# Mutating a minibinder against the LexA repressor

The target was the SOS-response transcriptional repressor LexA from Candidatus Atelocyanobacterium thalassa, and the starting design was a 78-residue minibinder.

Target sequence: MELLTSAQQELYDWLVQYINENQYAPSIRQMMIAMNLRSPAPVQSRLERLRNKGYITWTEGKARTIRILNSEPKGIPIIGTIEADGIIKLFDGIKYRVDFCYLSYVENAWGLVVSDKITNNDSIIANDIAIMRPFEENEILKKDQVIAAKIEKHEIILKRYSRWGNMAMLKSINSDYQLLKIEPNQLKIEGVLIGIWKKL

Starting design: NRTLRRLRRLARRLRRRARREGDDEAVAAYTRALRKLRRLEDRINNNTDPNVEYAVFVWEVDGLPIVVQPVVRRRRRR

Predicted structure:
């Protein structure tokens, strides 16, 4: 792909961010203001060069139709549900994606929908979306971070993690009365919870 | 709003626990969360624009349970 000039890169980066945030293309005037330009001509020139270099396209004669050609799929993939007792049930692949605009910087995030089988939970209720990130190699988790835990051949379950000596301590996300001590080699961490999205 | 009431109840309960344990940092964090929820509720109650959606993102950061991020965004025009 052909390299962009500084001016072209600036407009391209802004376009990508704008379209990701708003889910529609900007007007010429909005691009003028964002680039601190006094007329449409330099915006139009930069757009044409971006198009010719294969970064964007648009529909002639229709306003606000700019599309990013090499953009990654937008949004955090929703790949499963959280069922009773924190058990994770995965879909067969990605069911859909949700754009949580300010979370777009979290690499490889994935999401789980809380099912209506979660009952009497103080912090997680039906239709909330749990946002997970990958567990990173050599990462040291903080006390009580919530993880997607895979223990041997059992189902993946959300658990609160802590250390006890050289052992992992796992607690239910809904109750502290079930403590499971296991050796770290018996535990595979499939993800780390970064937050819960709650529509109001 | 049911979700806001649940979040306020949760934050108050966790703040009482943090006070009993002497965890001043957690007490401050939950107090900030409650202020953010109150301000968000006021914005929702005063809003007349049907194209504005409200949400909240709730996470644990640096060992402090429940950090609240109010989210306000516009729907796509139809």
């Amino acid at each position: 792909m052909e390299l962009l000039t500084s001016a072209q890169q600036e407009l391209y980066d802004w376009l990508v961010q704008y379209i990701n945030e708003n889910q529609y293309a900007p007007s010429i005037r909005q691009m003028m203001i964002a680039m601190n330009l006094r007329s449409p001509a330099p915006v139009q020139s930069r757009l044409e060069r971006l198009r010719n270099k294969g970064y964007i396209t648009w529909t002639e004669g229709k306003a606000r139709t700019i599309r990013i050609l090499n953009s990654e799929p937008k949004g955090i993939p929703i790949i499963g549900t959280i069922e009773a007792d924190g058990i994770i049930k995965l879909f067969d692949g990605i069911k859909y994606r949700v754009d949580f605009c300010y979370l777009s910087y979290v690499e490889n995030a994935w999401g789980l929908v809380v099912s209506d089988k979660i009952t009497n939970n103080d912090s997680i209720i039906a239709n909330d979306i749990a946002i997970m990130r990958p567990f990173e190699e050599n990462e040291i988790l903080k006390k009580d971070q919530v993880i997607a835990a895979k223990i041997e051949k059992h189902e993946i379950i959300l658990k609160r993690y802590s250390r006890w000596g050289n052992m992992a301590m796992l607690k239910s996300i809904n109750s502290d009365y079930q403590l499971l001590k296991i050796e770290p080699n018996q535990l595979k961490i499939e993800g780390v919870l970064i937050g819960i999205w709650k529509k109001l | 709003n049911r979700t806001l009431r649940r979040l306020r109840r949760l934050a108050r309960r966790l703040r009482r626990r943090a006070r009993r344990e002497g965890d001043d940092e957690a007490v401050a964090a939950y107090t900030r969360a409650l202020r953010k929820l109150r301000r968000l509720e006021d914005r929702i109650n005063n809003n007349t624009d049907p194209n504005v959606e409200y949400a909240v993102f709730v996470w644990e950061v640096d060992g402090l349970p429940i950090v609240v991020q109010p989210v306000v965004r516009r729907r796509r025009r139809r």

The site centered on the target's C-terminal strand and terminal residue, L200. The binder's first strand ran alongside it, with backbone hydrogen bonds from Y54, V56 and V58 to target L200, K198 and I196. The binder's helices met target K198, L200, D122 and S123, and its second strand reached the target loop carrying D99 and Y102. Residues numbered 99 or above always belong to the target, and every mutation was made in the binder.

All structures and binding effects described here were predicted by computation, not measured. Each step modified the running best, initially the starting design, and was compared with it.

## Step 1: R13Y + A55M

R13, in the first helix, formed a salt bridge with target D122, while A55, in the first strand, lay against target W197. Predicted binding was weaker with the pair, and the starting design was retained. The complex could not be modelled reliably, so the new contacts were unknown. Losing the charge pair or crowding W197 with methionine could each have been responsible.

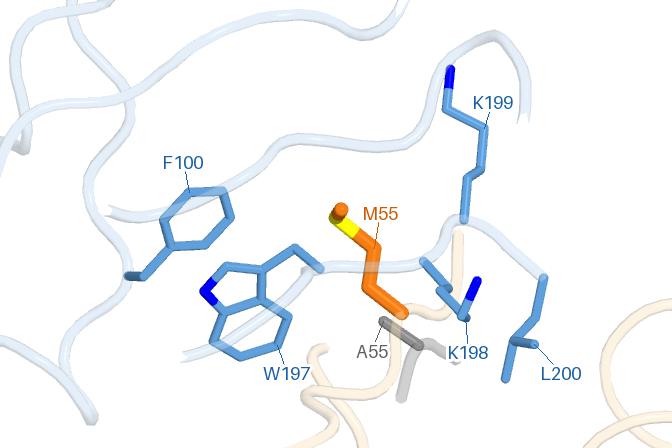
A55M near target F100, W197 and K198, with the old side chain in gray, the new one in orange and target residues in blue. These views use one predicted model apiece and draw its polar contacts as dashes; the text goes by what most predictions agree on, which may be fewer bonds.

## Step 2: G63E

G63, in the loop after the first strand, had no consistent contact with the target. Predicted affinity was essentially unchanged, and the mutation was not kept. The glutamate only grazed target K143. Elsewhere, binder E53 gained a salt bridge with K199 and E60 a backbone hydrogen bond with I194, evidently without net benefit.

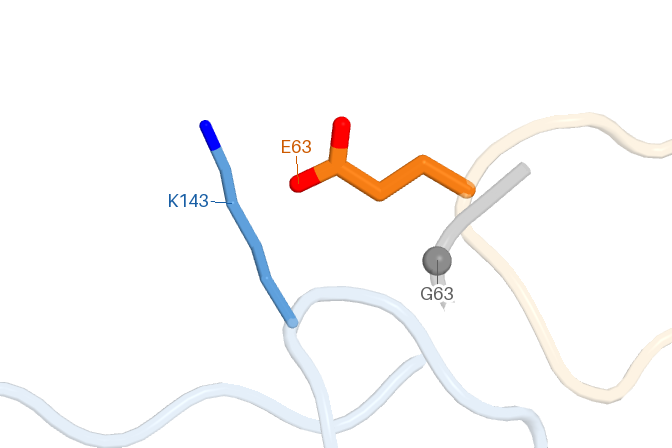
G63E beside target K143.

## Step 3: L4Y + A55L

L4, in the first helix, rested on target L200, and A55 on W197. The calculation disfavored enlarging both, so the starting design stood. No dependable binding geometry emerged. A bulkier residue at position 55 was a feature shared with step 1, though the tyrosine could equally have caused the loss.

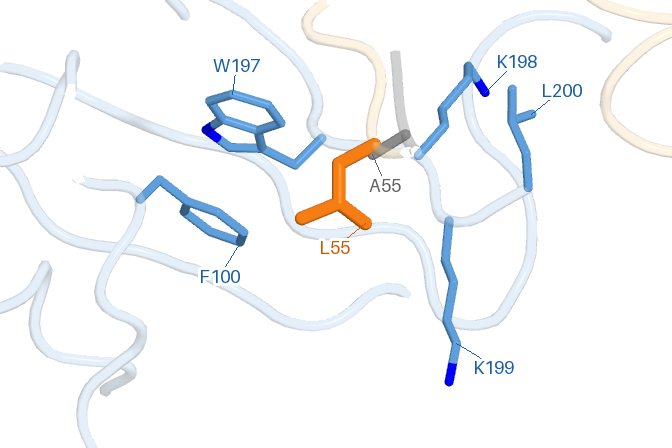
A55L among target F100, W197, K198 and K199.

## Step 4: A55I + Q69I

This step replaced A55, next to target W197, together with Q69, which leaned on target Y102 from the second strand. Predicted affinity fell sharply, and both mutations were discarded. The binder's placement was again too uncertain to assign contacts. Methionine, leucine and isoleucine at position 55 had now all accompanied losses, suggesting little room beside W197, although none was tested alone.

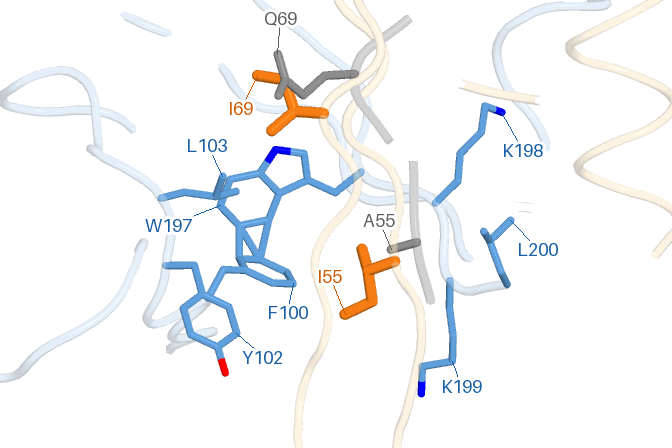
A55I and Q69I with target F100, Y102, L103 and W197.

## Step 5: A55S + E60W

A55 contacted target W197, and E60, farther along the first strand, formed a salt bridge with target R160. Predicted binding was stronger, and this design became the running best.

S55 stayed against W197 and added a hydrogen bond to it. W60 gave up the salt bridge but spread across target S123, I124, L193, I194, G195 and I196, with a backbone hydrogen bond to I194. Binder W59 also came to rest on target L103. Serine plausibly supplied a polar group without much bulk, while tryptophan covered a largely nonpolar patch. Their separate contributions could not be resolved.

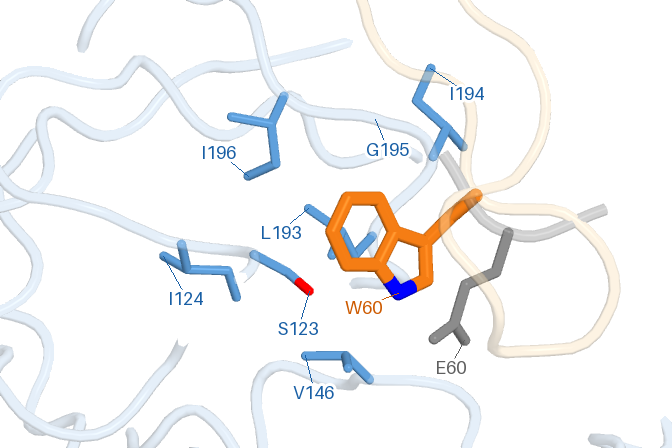
E60W with target S123, I124, L193, I194, G195 and I196.

## Step 6: F57W

F57, in the middle of the first strand, sat among target L103, I131, G195, I196 and W197. The tryptophan variant was expected to be a much weaker binder and was dropped. It kept all those neighbors and also reached Y102. The larger ring probably fitted this hydrophobic pocket poorly, so touching more of the target was no guarantee of a better fit.

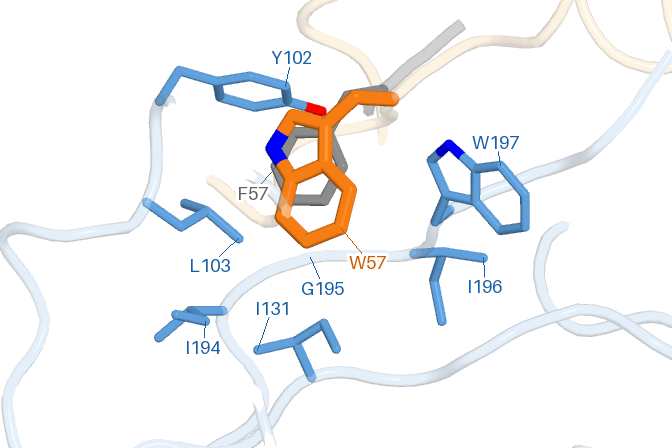
F57W surrounded by target Y102, L103, I131, G195, I196 and W197.

## Step 7: Y54V

Y54, in the first strand, made a backbone hydrogen bond with target L200 and laid its side chain against that residue. Predicted affinity fell with valine, and tyrosine was retained. The hydrogen bond survived but the side-chain contact disappeared, suggesting that valine was too short to cover the terminal leucine.

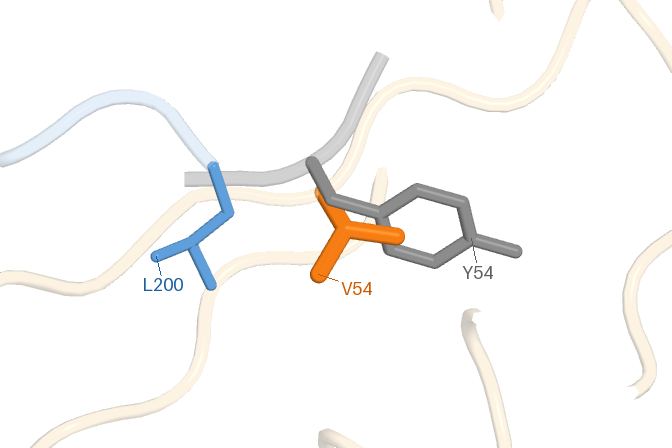
Y54V next to target L200.

## Step 8: L4F

L4 was one of the helical residues gathered around target L200. The calculation disfavored phenylalanine here, leaving the running best unchanged. F4 still touched L200, so the contacts did not explain the loss. Together with the paired L4Y mutation in step 3, the result hinted that an aromatic ring suited this space less well than leucine.

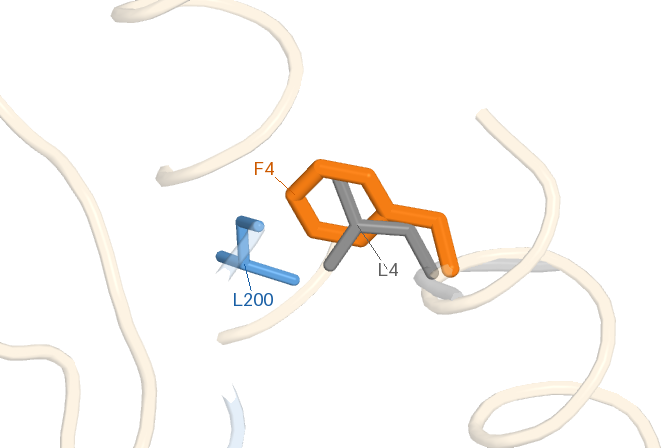
L4F near target L200, with the old binder laid onto the new pose.

## Step 9: V71I

V71, in the second strand, lay against target Y102. With isoleucine, predicted affinity rose, and the mutation joined A55S and E60W in the running best. I71 no longer rested on Y102 and only brushed W197, which offered no clear explanation. The extra carbon may have improved packing within the binder or subtly adjusted how its strands met the target.

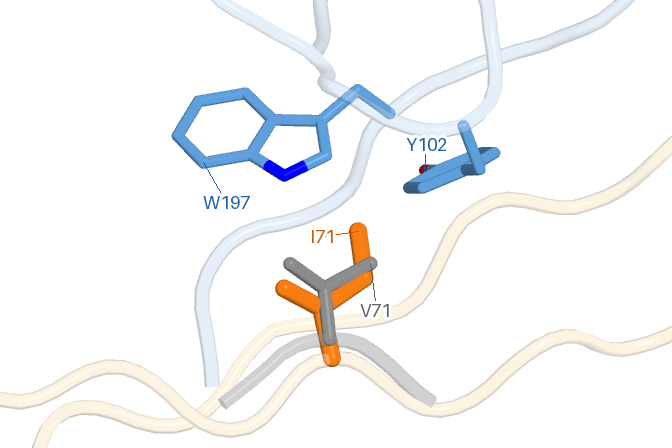
V71I with target Y102 and W197.

## Step 10: F57L + V61S

F57 occupied the pocket formed by target L103, I131, G195, I196 and W197, whereas V61, in the same strand, had no persistent target contact. Predicted binding was weaker, and neither mutation was kept. L57 reached only L103 and W197, and S61 stayed clear of the target. Binder W60 also lost contact with G195, and D62 its packing against K142. An underfilled pocket was a plausible cause, but the serine could also have contributed.

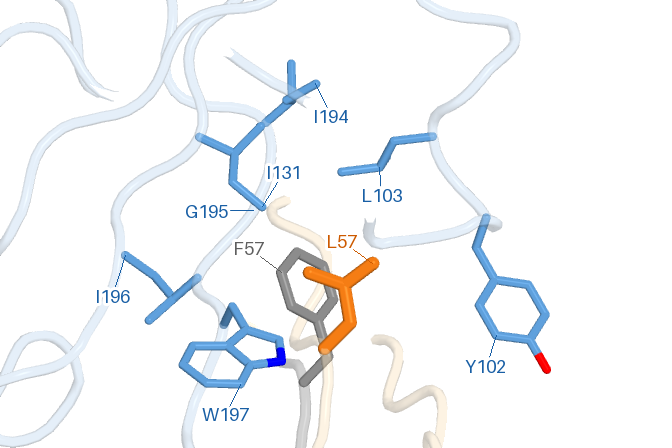
F57L with target L103, I131, G195, I196 and W197.

## Step 11: W59P

W59, in the first strand, covered target L103. The proline variant was expected to be a weaker binder and was set aside. P59 made only glancing contact with I194 and G195. Binder W60 exchanged its G195 contact for one with V146, and D62 no longer packed against K142. Proline lacks an amide hydrogen and constrains the backbone, so it may have distorted the strand as well as uncovering L103.

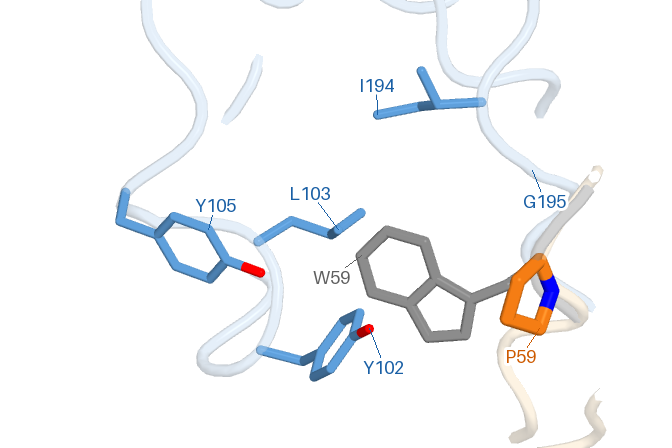
W59P near target L103, I194 and G195.

## Step 12: N1Q + F57L

N1, at the binder's N-terminus, lightly touched target L200, while F57 filled the pocket beside target I131. The pair was disfavored by the calculation and was not adopted. Q1 had no lasting contact, and L57 again lost I131, G195 and I196. The same retreat in two different pairings pointed toward leucine being too small, though it was never tested by itself.

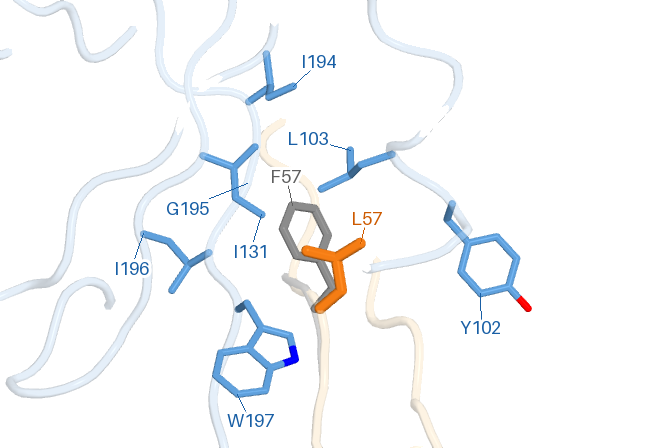
F57L in the pocket lined by target L103, I131, G195, I196 and W197.

## Step 13: Y54R + G63S

Y54 engaged target L200 through both backbone and side chain, and G63 skimmed target K143, D144 and Q145. Predicted binding was far weaker, so the running best stood. R54 preserved both interactions with L200, while S63 met D144 and hydrogen-bonded to the backbone of K143. These contacts did not account for the drop. Arginine may have been a poor partner for a nonpolar leucine, or the loop may have needed glycine's flexibility, although it had tolerated glutamate in step 2.

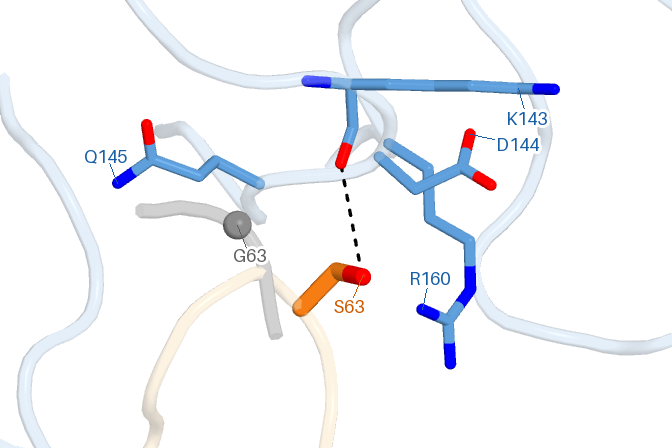
G63S with target K143, D144, Q145 and R160.

## Step 14: D62G

D62, in the loop after the first strand, lay against target K142 and formed a salt bridge with it. Predicted affinity hardly moved, and aspartate was retained. G62 only grazed K142, K143 and Q145, while binder P65 gained a contact with S123. Either the salt bridge contributed little, as is common for exposed charge pairs, or the new contact offset its loss.

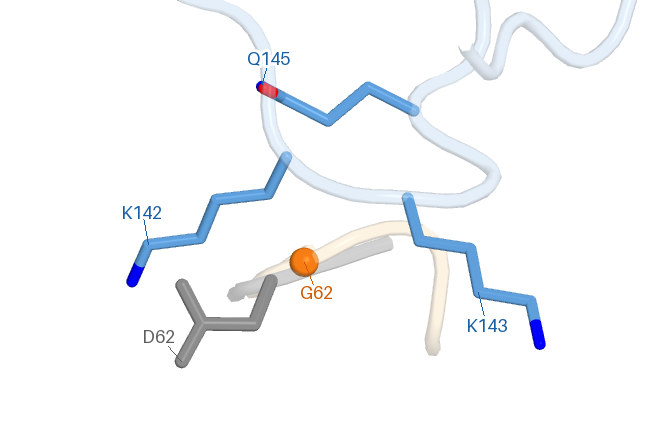
D62G beside target K142, K143 and Q145.

## Step 15: V61S

V61, which made no sustained contact with the target, was now mutated alone. Predicted affinity fell, and valine stayed. S61 likewise made no contact, but binder L10 lost touch with target D122. The effect was probably indirect, since valine favors strand geometry and may have helped support the binder's fold. This result also meant that the loss in step 10 could not be assigned to F57L alone.

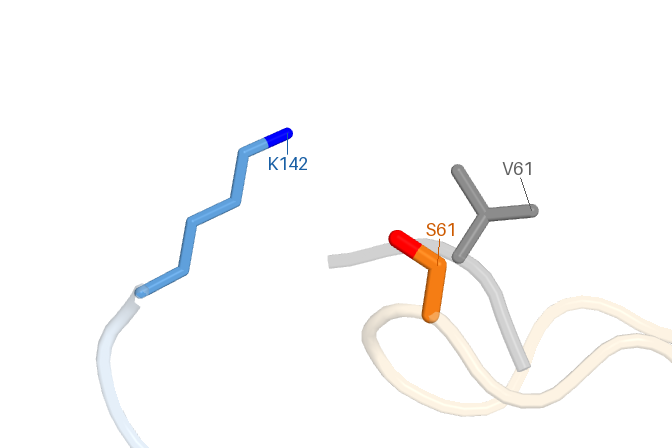
V61S with target K142.

## Step 16: R76P

R76, in the binder's C-terminal tail, did not regularly touch the target. The calculation was indifferent to the mutation, which was not carried forward. P76 also stayed away from the interface, consistent with a tail position that had little influence on predicted binding.

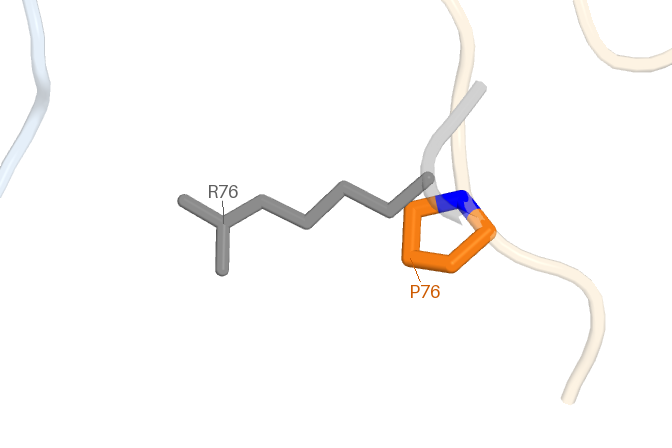
R76P, with no target residue close enough to be drawn.

## Step 17: F57Y

Tyrosine added a hydroxyl to F57, the ring nestled among target L103, I131, G195, I196 and W197. Predicted affinity fell steeply, and phenylalanine was retained. Y57 kept those contacts and hydrogen-bonded to the backbone of I194 and G195, but binder I44 lost contact with L200. The new bonds probably could not repay the cost of burying a polar group in a snug pocket, and the added length may have shifted the binder.

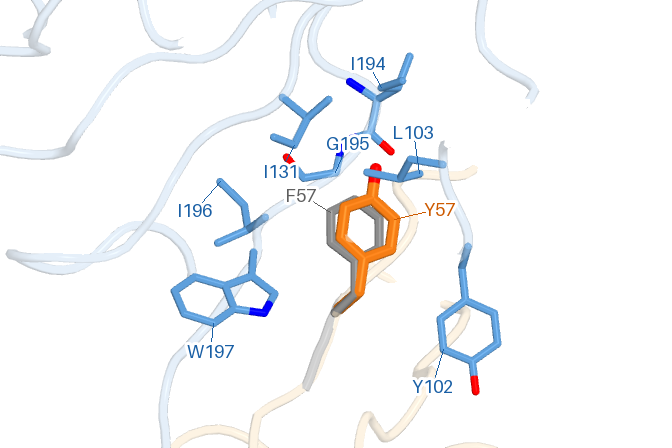
F57Y among target L103, I131, I194, G195, I196 and W197.

## Step 18: V58T

V58, in the first strand, formed a backbone hydrogen bond with target I196 and touched K198 with its side chain. Predicted binding was about the same with threonine, and the running best was unchanged. T58 kept the strand pairing and made a further hydrogen bond to the backbone of I196, but lost the K198 contact. Elsewhere, W60 reached V146 and G63 hydrogen-bonded to R160, while D62 separated from K142. Threonine resembles valine in shape, and the gains and losses apparently balanced.

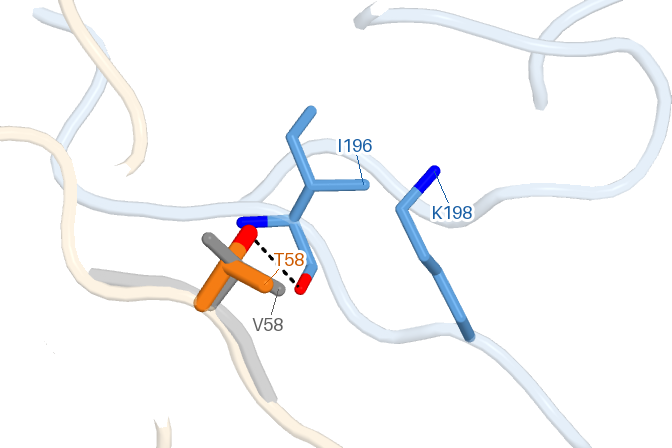
V58T with target I196 and K198.

## The final design

The best design overall was that of step 9, carrying A55S + E60W + V71I. It was expected to be a much stronger binder than the starting design, and its interface was modelled with confidence.

Final sequence: NRTLRRLRRLARRLRRRARREGDDEAVAAYTRALRKLRRLEDRINNNTDPNVEYSVFVWWVDGLPIVVQPIVRRRRRR

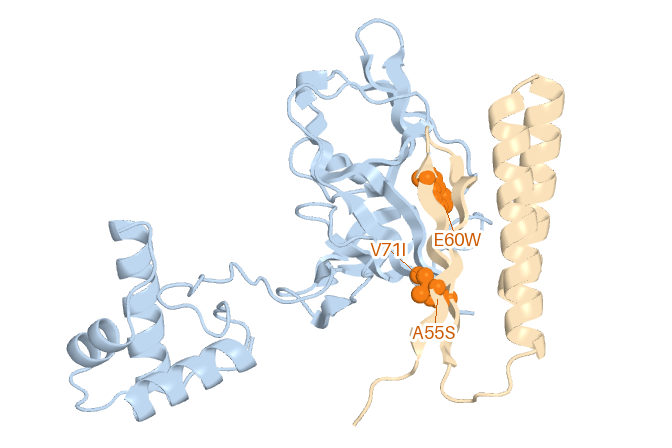
The whole final complex, with the target in pale blue, the binder in pale orange and the side chains that differ from the start as orange spheres.

## What the target wants from a binder

The predictions favored an intact binder strand from position 54 to 60, paired through its backbone with target L200, K198, I196 and I194. Position 57 was especially selective. Phenylalanine suited the pocket beside I131, whereas tryptophan and tyrosine caused large predicted losses despite added contacts, and leucine appeared only in disfavored pairs. Around target L200, tyrosine was preferred at position 54 and leucine at position 4.

A small serine at 55, against W197, was favored together with tryptophan at 60, over the nonpolar patch around I124 and L193. Tryptophan at 59 covered L103, and position 58 accepted either valine or threonine. Valine at 61 and isoleucine at 71 were preferred despite little direct contact, perhaps as structural supports.

The calculations argued against proline at 59, serine at 61, a short side chain at 54, an aromatic ring at 4 and, less certainly, bulk at 55. The single mutations tried at loop and tail positions 62, 63 and 76 made little difference. Overall, the predictions favored well-fitted nonpolar side chains along the paired strand more consistently than extra polar contacts.